Biochemist: Which surface of this Bacillaceae thioesterase does the minibinder cover? Here are the two chains.

Target: METIFTLQTQKEDIDSLGHVNNCRYVKFLEDARVNWYEKCGLSLNDFQEMDIGTVVLKMEVLYLKEATLGDHLKVITRPEFLGNTSFVFKQDIYNQFDEHITDAKVTMVMFDTLLRKSIKVIDQFAQYFK

Starting binder: MTKWKPQVKRDEAEDRWILKLISGPHPLIGKPREIIDYYPATSSKEDIEEDGKELVKMFEEKDEALEQ

Computed backbone of the complex, before any changes:
Amino acid sequence: METIFTLQTQKEDIDSLGHVNNCRYVKFLEDARVNWYEKCGLSLNDFQEMDIGTVVLKMEVLYLKEATLGDHLKVITRPEFLGNTSFVFKQDIYNQFDEHITDAKVTMVMFDTLLRKSIKVIDQFAQYFK
Amino acid sequence: MTKWKPQVKRDEAEDRWILKLISGPHPLIGKPREIIDYYPATSSKEDIEEDGKELVKMFEEKDEALEQ
Repeated sequence: METIFTLQTQKEDIDSLGHVNNCRYVKFLEDARVNWYEKCGLSLNDFQEMDIGTVVLKMEVLYLKEATLGDHLKVITRPEFLGNTSFVFKQDIYNQFDEHITDAKVTMVMFDTLLRKSIKVIDQFAQYFK
Repeated sequence: MTKWKPQVKRDEAEDRWILKLISGPHPLIGKPREIIDYYPATSSKEDIEEDGKELVKMFEEKDEALEQ
């Protein structure tokens, strides 16, 4: 399942040079992953109630082009690979001109917060990985 | 608290900069984590080092929130 998460850059995203701070793209990618989980039927509150979480094990990001204040960004998130306790997203950010802003691959680990150990990827996510 | 260590290096073969952040073992999963950012060759090393400091702060704040 591929999702599209849209946002408009705000003043707090902009550094003193008038460009989106590169660290903000990391936040945009995270927000898009939360949106992907919600499209699977799981809110952050559901994660808390189930005593599960996800954590970034590895993130690879290419900063291809800068964004500025007021840009409309699209974050595309798609399932890339399913492991046993890990799963990989391919995420891409485009601006309103369809220019490629960010290219990312993000490795997540699923874990049980109560037992404090990694667990098998839940079926609600795994079903969308072939 | 998990400590993140930034490193900036030039990749001559691919003509780009690499910013790499490595954590100590995560308290819940027990494994080091990696953040690897690739920058165009035209990027300033000083700007990338500043980004590294900011990313360290961001991920250390996230880790603090997890431990509560």

Structural biologist: It covers an exposed strand edge and the neighboring helix. The binder's third strand pairs with target residues L57 to Y63, its helix lies against N21 to E30, and a loop reaches V55, F111 and R116. All structures and effects here are computed, with outcomes based on predicted interface scores, and none is confirmed by experiment.

Biochemist: The first step is K62->Q, in the binder's helix. What does the lysine do?

Structural biologist: It forms a salt bridge with target E30. Predicted binding is essentially unchanged by the mutation, so the baseline, the best design so far, keeps lysine. Glutamine only grazes E30, which suggests that the charge pair is dispensable when a flexible polar residue takes its place.

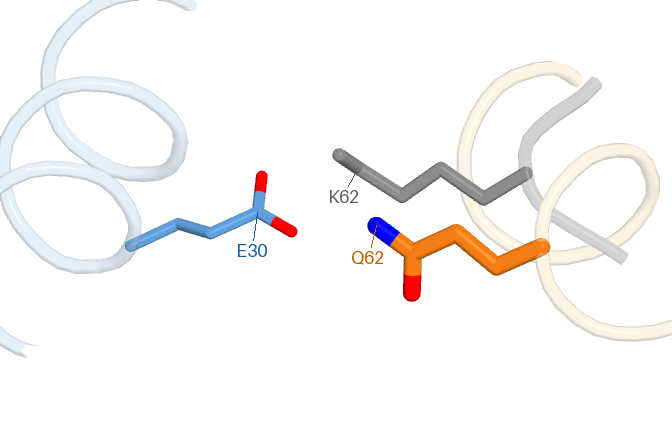
K62->Q beside target E30, with the old side chain gray, the new one orange and target residues blue. These views use one predicted model apiece and draw its polar contacts as dashes; the text follows the consensus of the predictions, so the two can differ.

Biochemist: What about E54->R, in the same helix?

Structural biologist: The glutamate hydrogen-bonds to target N21 and rests against C23. The calculation has no real preference, and E54 stays. Arginine keeps the C23 contact without the hydrogen bond, while binder D51 settles against target N22. The position seems to tolerate either charge.

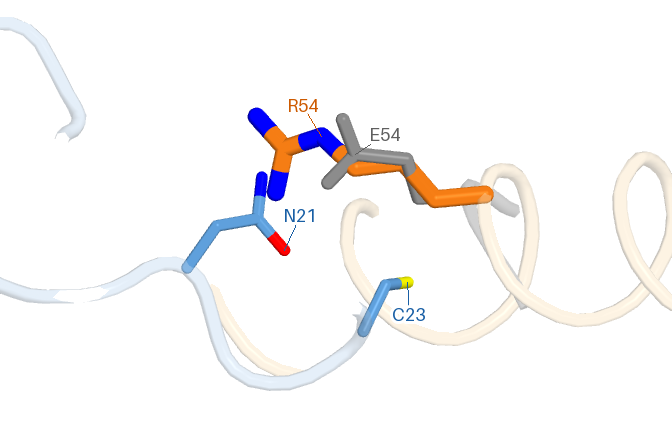
E54->R with target N21 and C23.

Biochemist: And D37->Y, on the pairing strand?

Structural biologist: The aspartate lies against target Y63 and hydrogen-bonds to it. The predicted effect is neutral, so the mutation is dropped. Tyrosine reaches target V26, V61 and Y63, but the hydrogen bond goes and binder M58 leaves target C23. The gains and losses may cancel.

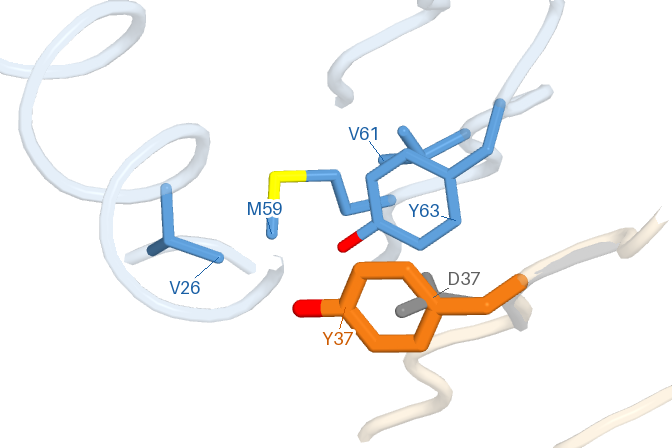
D37->Y with target V26, M59, V61 and Y63.

Biochemist: Next door is Y38->K.

Structural biologist: That tyrosine makes backbone hydrogen bonds with target V61 and Y63 and leans on L62. Lysine is favored by the calculation and enters the baseline. It keeps all those contacts, while binder R16 now meets target L62 and binder Y39 meets target N22. Strand pairing needs no ring here, and a slimmer side chain may leave its neighbors room to approach.

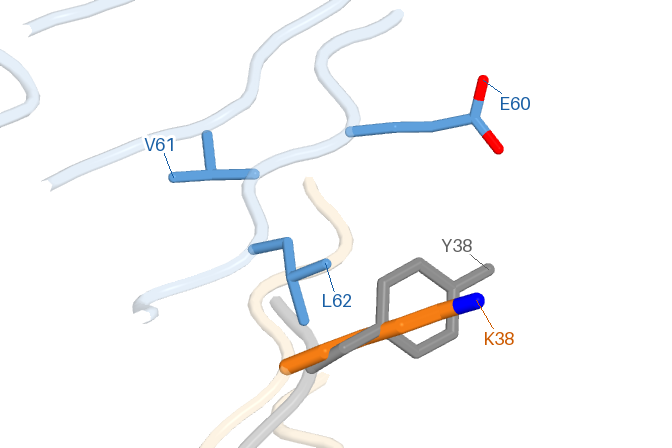
Y38->K with target E60, V61 and L62.

Biochemist: How does D37->I compare with that baseline?

Structural biologist: Again we start from the aspartate bonded to target Y63. This mutation is predicted to improve binding and is carried forward. Isoleucine sits against target V61 and Y63. A medium-sized hydrophobic residue probably suits this greasy patch better than a charge, which is costly to strip of water. Tyrosine's bulk may have offset the same benefit.

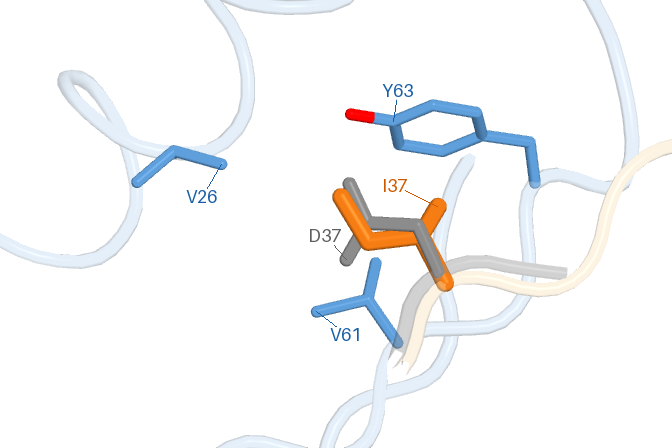
D37->I with target V26, V61 and Y63.

Biochemist: What happens with Y39->W, further along the strand?

Structural biologist: The tyrosine rests on target Y63. With tryptophan, predicted binding is weaker, so Y39 remains. The larger ring touches target N22 and Y63, binder R16 hydrogen-bonds to the Y63 backbone, and binder L66 reaches target V55. These added contacts don't explain the decline, though the ring may fit less comfortably.

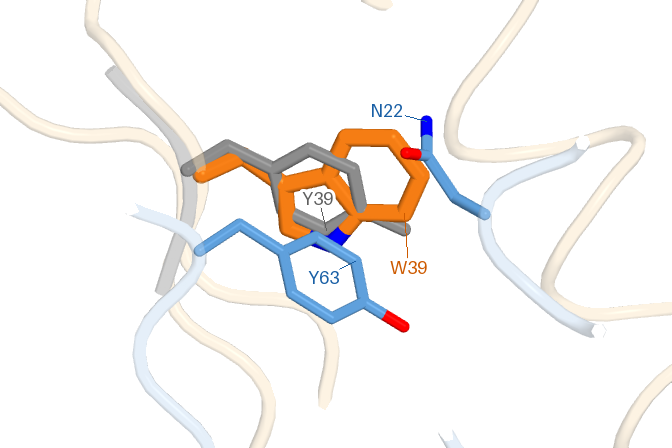
Y39->W with target N22 and Y63.

Biochemist: Now a combination, I22->L + H26->F + E46->K.

Structural biologist: Binder I22, in the second strand, and E46, in the helix, have no lasting contact with the target, while H26, in a loop, just brushes target V55. The combination is superior by the score, and all three join the baseline. F26 now lies against V55, as does binder L66, and binder E67 gains a backbone hydrogen bond to target R116. L22 and K46 stay clear of the target. Phenylalanine is a plausible partner for valine, but no mutation can be credited alone.

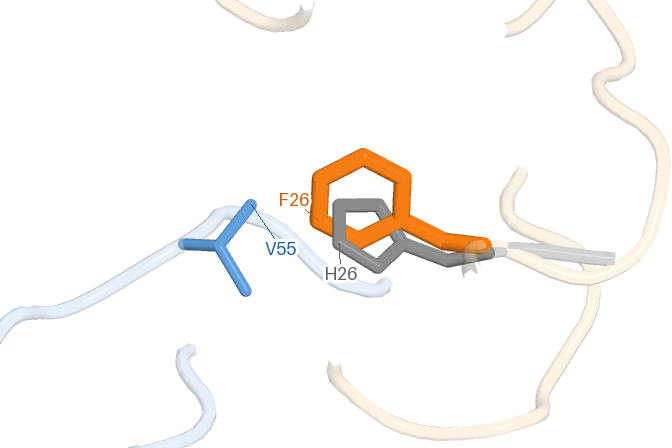
H26->F with target V55.

Biochemist: Does I35->V make a difference?

Structural biologist: This isoleucine, on the pairing strand, contacts target M59. The score hardly moves, and I35 is retained. Valine also contacts M59, and binder R33 picks up target V56. Both side chains are branched and suit strands, so the extra methyl group appears to matter little.

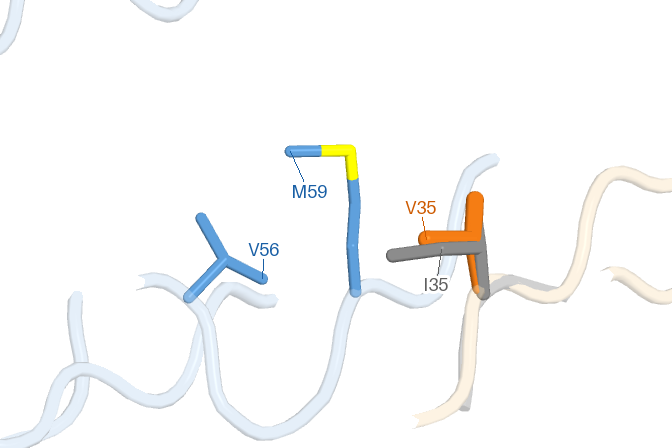
I35->V with target V56 and M59.

Biochemist: Back in the helix, what about K62->F?

Structural biologist: It replaces the lysine paired with target E30. The predicted effect is strongly negative, and lysine stays. The ring presses against E30, and binder E67 loses its bond to target R116, although binder I36 and M58 gain contact with target E60 and V26, respectively. Since glutamine was tolerated earlier, the missing salt bridge is unlikely to be the whole cause. More likely, a bulky nonpolar ring shields the carboxylate from water and offers it no polar partner.

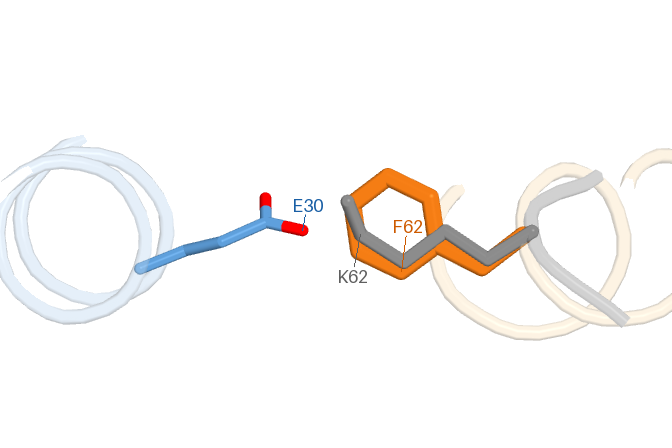
K62->F with target E30.

Biochemist: And K9->R, in the binder's first strand?

Structural biologist: That lysine makes no consistent target contact. The two designs come out about level, leaving the baseline as it is. Arginine also stays off the target, though binder I36 touches target E60. Little would be expected from exchanging positive residues outside the interface.

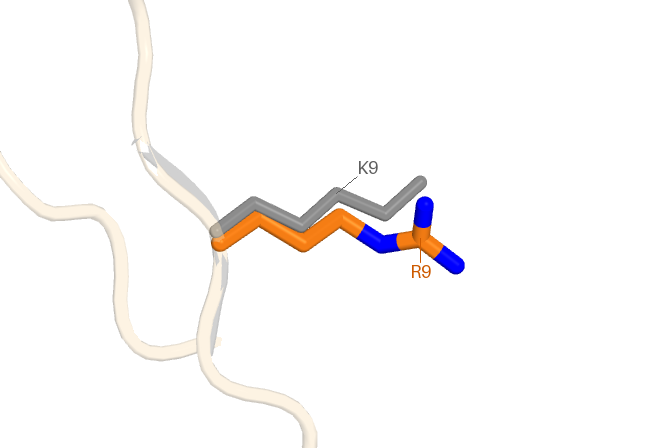
K9->R, with no target residue near enough to show.

Biochemist: How does I37->M fare?

Structural biologist: The isoleucine covers target V61 and Y63. Predicted binding is much the same, so I37 is kept. Methionine covers the same residues. Binder I36 gains target E60, and binder M58 replaces L55 against target V26. This fits a preference for a medium-sized hydrophobic side chain, branched or not.

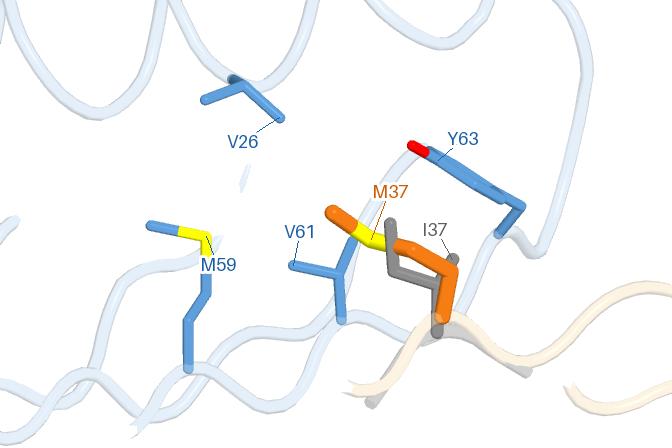
I37->M with target V26, M59, V61 and Y63.

Biochemist: Consider R16->I + R33->M + E54->H.

Structural biologist: Binder R16, in the second strand, contacts target L62, and R33, in the third, contacts L57. Binder E54 has its hydrogen bond to target N21 and touches C23. The set is heavily disfavored by the calculation and is discarded. I16 loses the target, M33 only skims V55, V56 and L57, and H54 keeps just C23. Binder E67's bond to target R116 goes too, amid other shifts in packing. Losing the reach of the arginines may matter, but the cost can't be divided among the mutations.

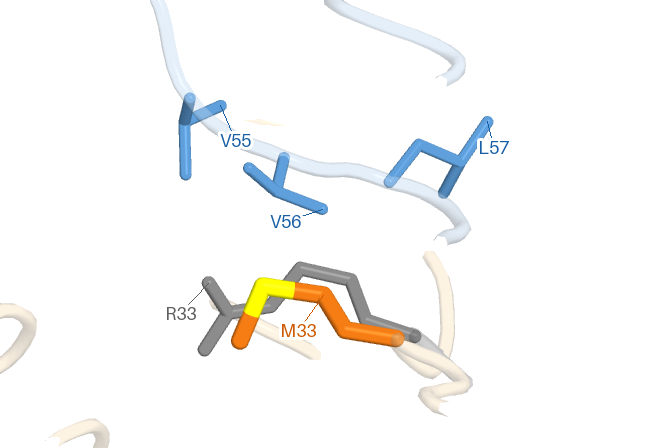
R33->M with target V55, V56 and L57.

Biochemist: What of M1->G, at the binder's N-terminus?

Structural biologist: The methionine has no regular contact with the target. With glycine, predicted binding is stronger, and this becomes the baseline. G1 makes no such contact either, but binder L28 gains backbone hydrogen bonding with target K117, and binder I29 reaches target F111 and S118, while binder L66 leaves target V55. The closer fit of that loop may account for the gain, although the contacts don't show how the terminus would cause it.

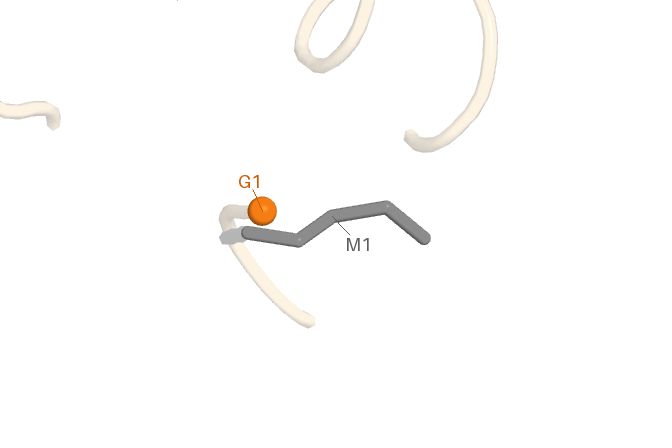
M1->G, with no target residue within drawing range.

Biochemist: And R33->Q by itself?

Structural biologist: In this baseline the arginine stretches across target V55, V56 and L57. The mutation is predicted to impair binding, so R33 stays. Glutamine hydrogen-bonds to the V56 backbone and still touches L57, but binder F26 leaves target V55, L28 loses its bond to target K117, and I29 leaves target S118. Arginine's long side chain may help seat the adjacent loop, which would also fit the result for the set containing methionine here.

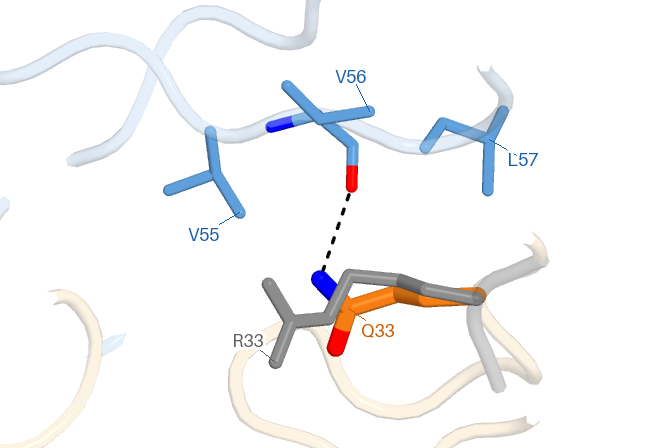
R33->Q with target V55, V56 and L57.

Biochemist: What does G24->T do?

Structural biologist: This binder glycine sits in a loop, with no steady hold on the target. The predicted effect is negligible, and glycine remains. Threonine stays off the target too. Binder R33 gains a hydrogen bond to the backbone of target V56, apparently without benefit.

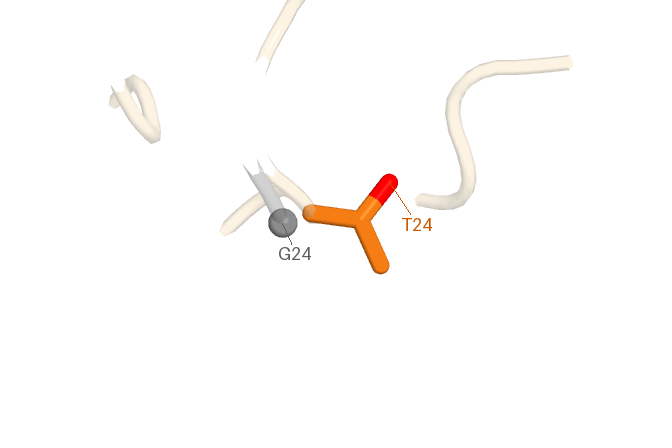
G24->T, with no target residue close enough to draw.

Biochemist: And D47->Q, in the binder's helix?

Structural biologist: The aspartate has no persistent target partner. Neither design is clearly superior by the score, so D47 stays. Glutamine finds no partner either, while binder Y39 touches target N22 and binder L66 touches target V55. The charge here seems unimportant.

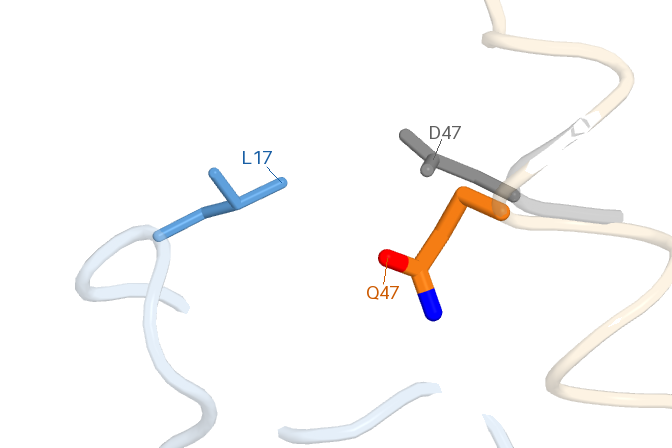
D47->Q with target L17.

Biochemist: How does K9->R behave on the present baseline?

Structural biologist: The lysine still lies outside the interface. Once more, predicted binding scarcely changes, and the mutation is left out. Arginine remains clear of the target, and binder Y39 meets target N22. Such peripheral contacts seem to come and go with little consequence.

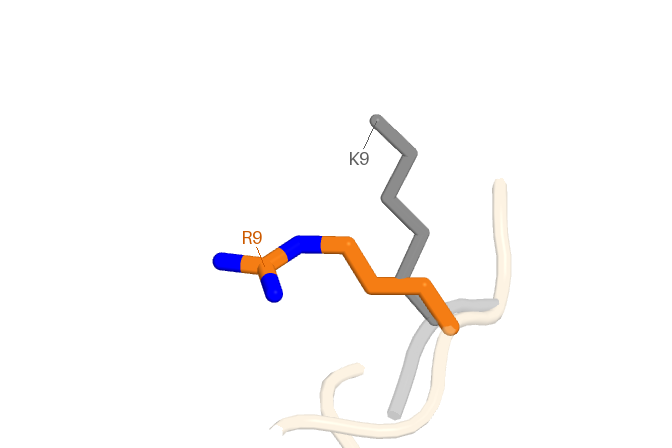
K9->R, with no target residue nearby to display.

Biochemist: What about E34->F + I36->V + M58->F?

Structural biologist: Binder E34 pairs through its backbone with target L57 and M59 and forms a salt bridge with K58. Binder I36 pairs with target M59 and V61, and M58, in the helix, lightly touches target C23 and V26. This set is inferior by the score and is not adopted. The backbone bonds survive, but F34 merely leans on target K58. Binder F58 grazes target V26 and E30, and binder K62 now also packs against E30. The lost salt bridge is a possible cause, though nothing separates it from the other changes.

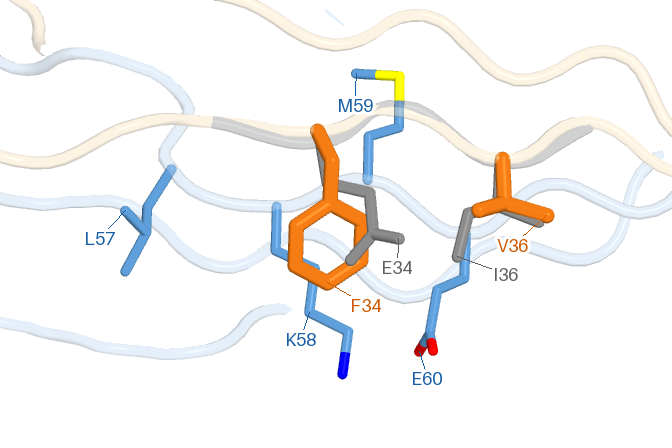
E34->F + I36->V with target L57, K58, M59 and E60.

Biochemist: And P6->A, in the first strand?

Structural biologist: This binder proline has no stable target contact. The calculation rates the two about equally, so P6 stays. Alanine adds no contact, suggesting that the interface doesn't depend on proline's rigidity here.

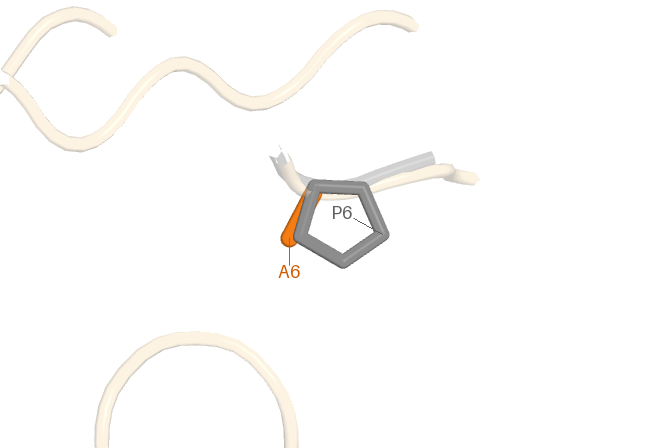
P6->A, with no target residue close enough to appear.

Biochemist: Which design is best overall?

Structural biologist: The one carrying M1->G + I22->L + H26->F + D37->I + Y38->K + E46->K. Its predicted binding is much stronger than the starting design's, and its interface is modelled with confidence.

Final binder: GTKWKPQVKRDEAEDRWILKLLSGPFPLIGKPREIIIKYPATSSKKDIEEDGKELVKMFEEKDEALEQ

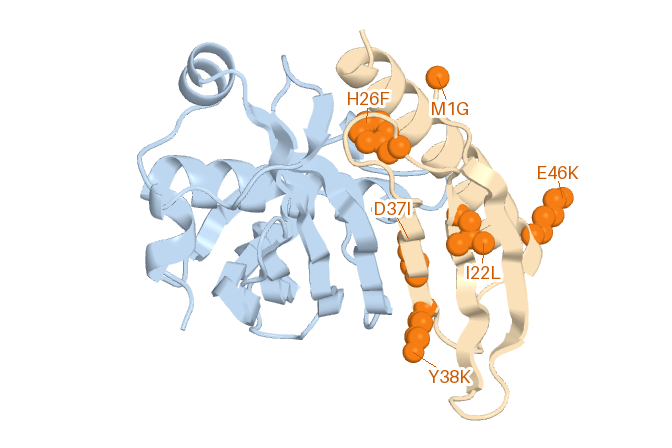
The final complex, with the target pale blue, the binder pale orange and side chains that differ from the start as orange spheres.

Biochemist: So what does this target want from a binder?

Structural biologist: The predictions favor a strand that pairs with target L57, M59, V61 and Y63 through the backbones of binder residues 34, 36 and 38. Along it, they favor a long arginine at 33, isoleucine or valine at 35, isoleucine or methionine at 37, lysine over tyrosine at 38, and tyrosine over tryptophan at 39. In the best model, binder F26, L28 and I29 cover the patch around target V55, V109 and F111. Binder L55 and F59 offer hydrophobic surface to target V26, while D51 and E54 hydrogen-bond to target N22 and N21, though arginine is tolerated at 54.

The calculations argue against aspartate at binder position 37, glutamine at 33 and especially phenylalanine at 62, where target E30 appears to want a flexible polar neighbor. Keeping binder R16 against target L62 and binder E34 opposite target K58 looks prudent, although that evidence comes only from combined mutations.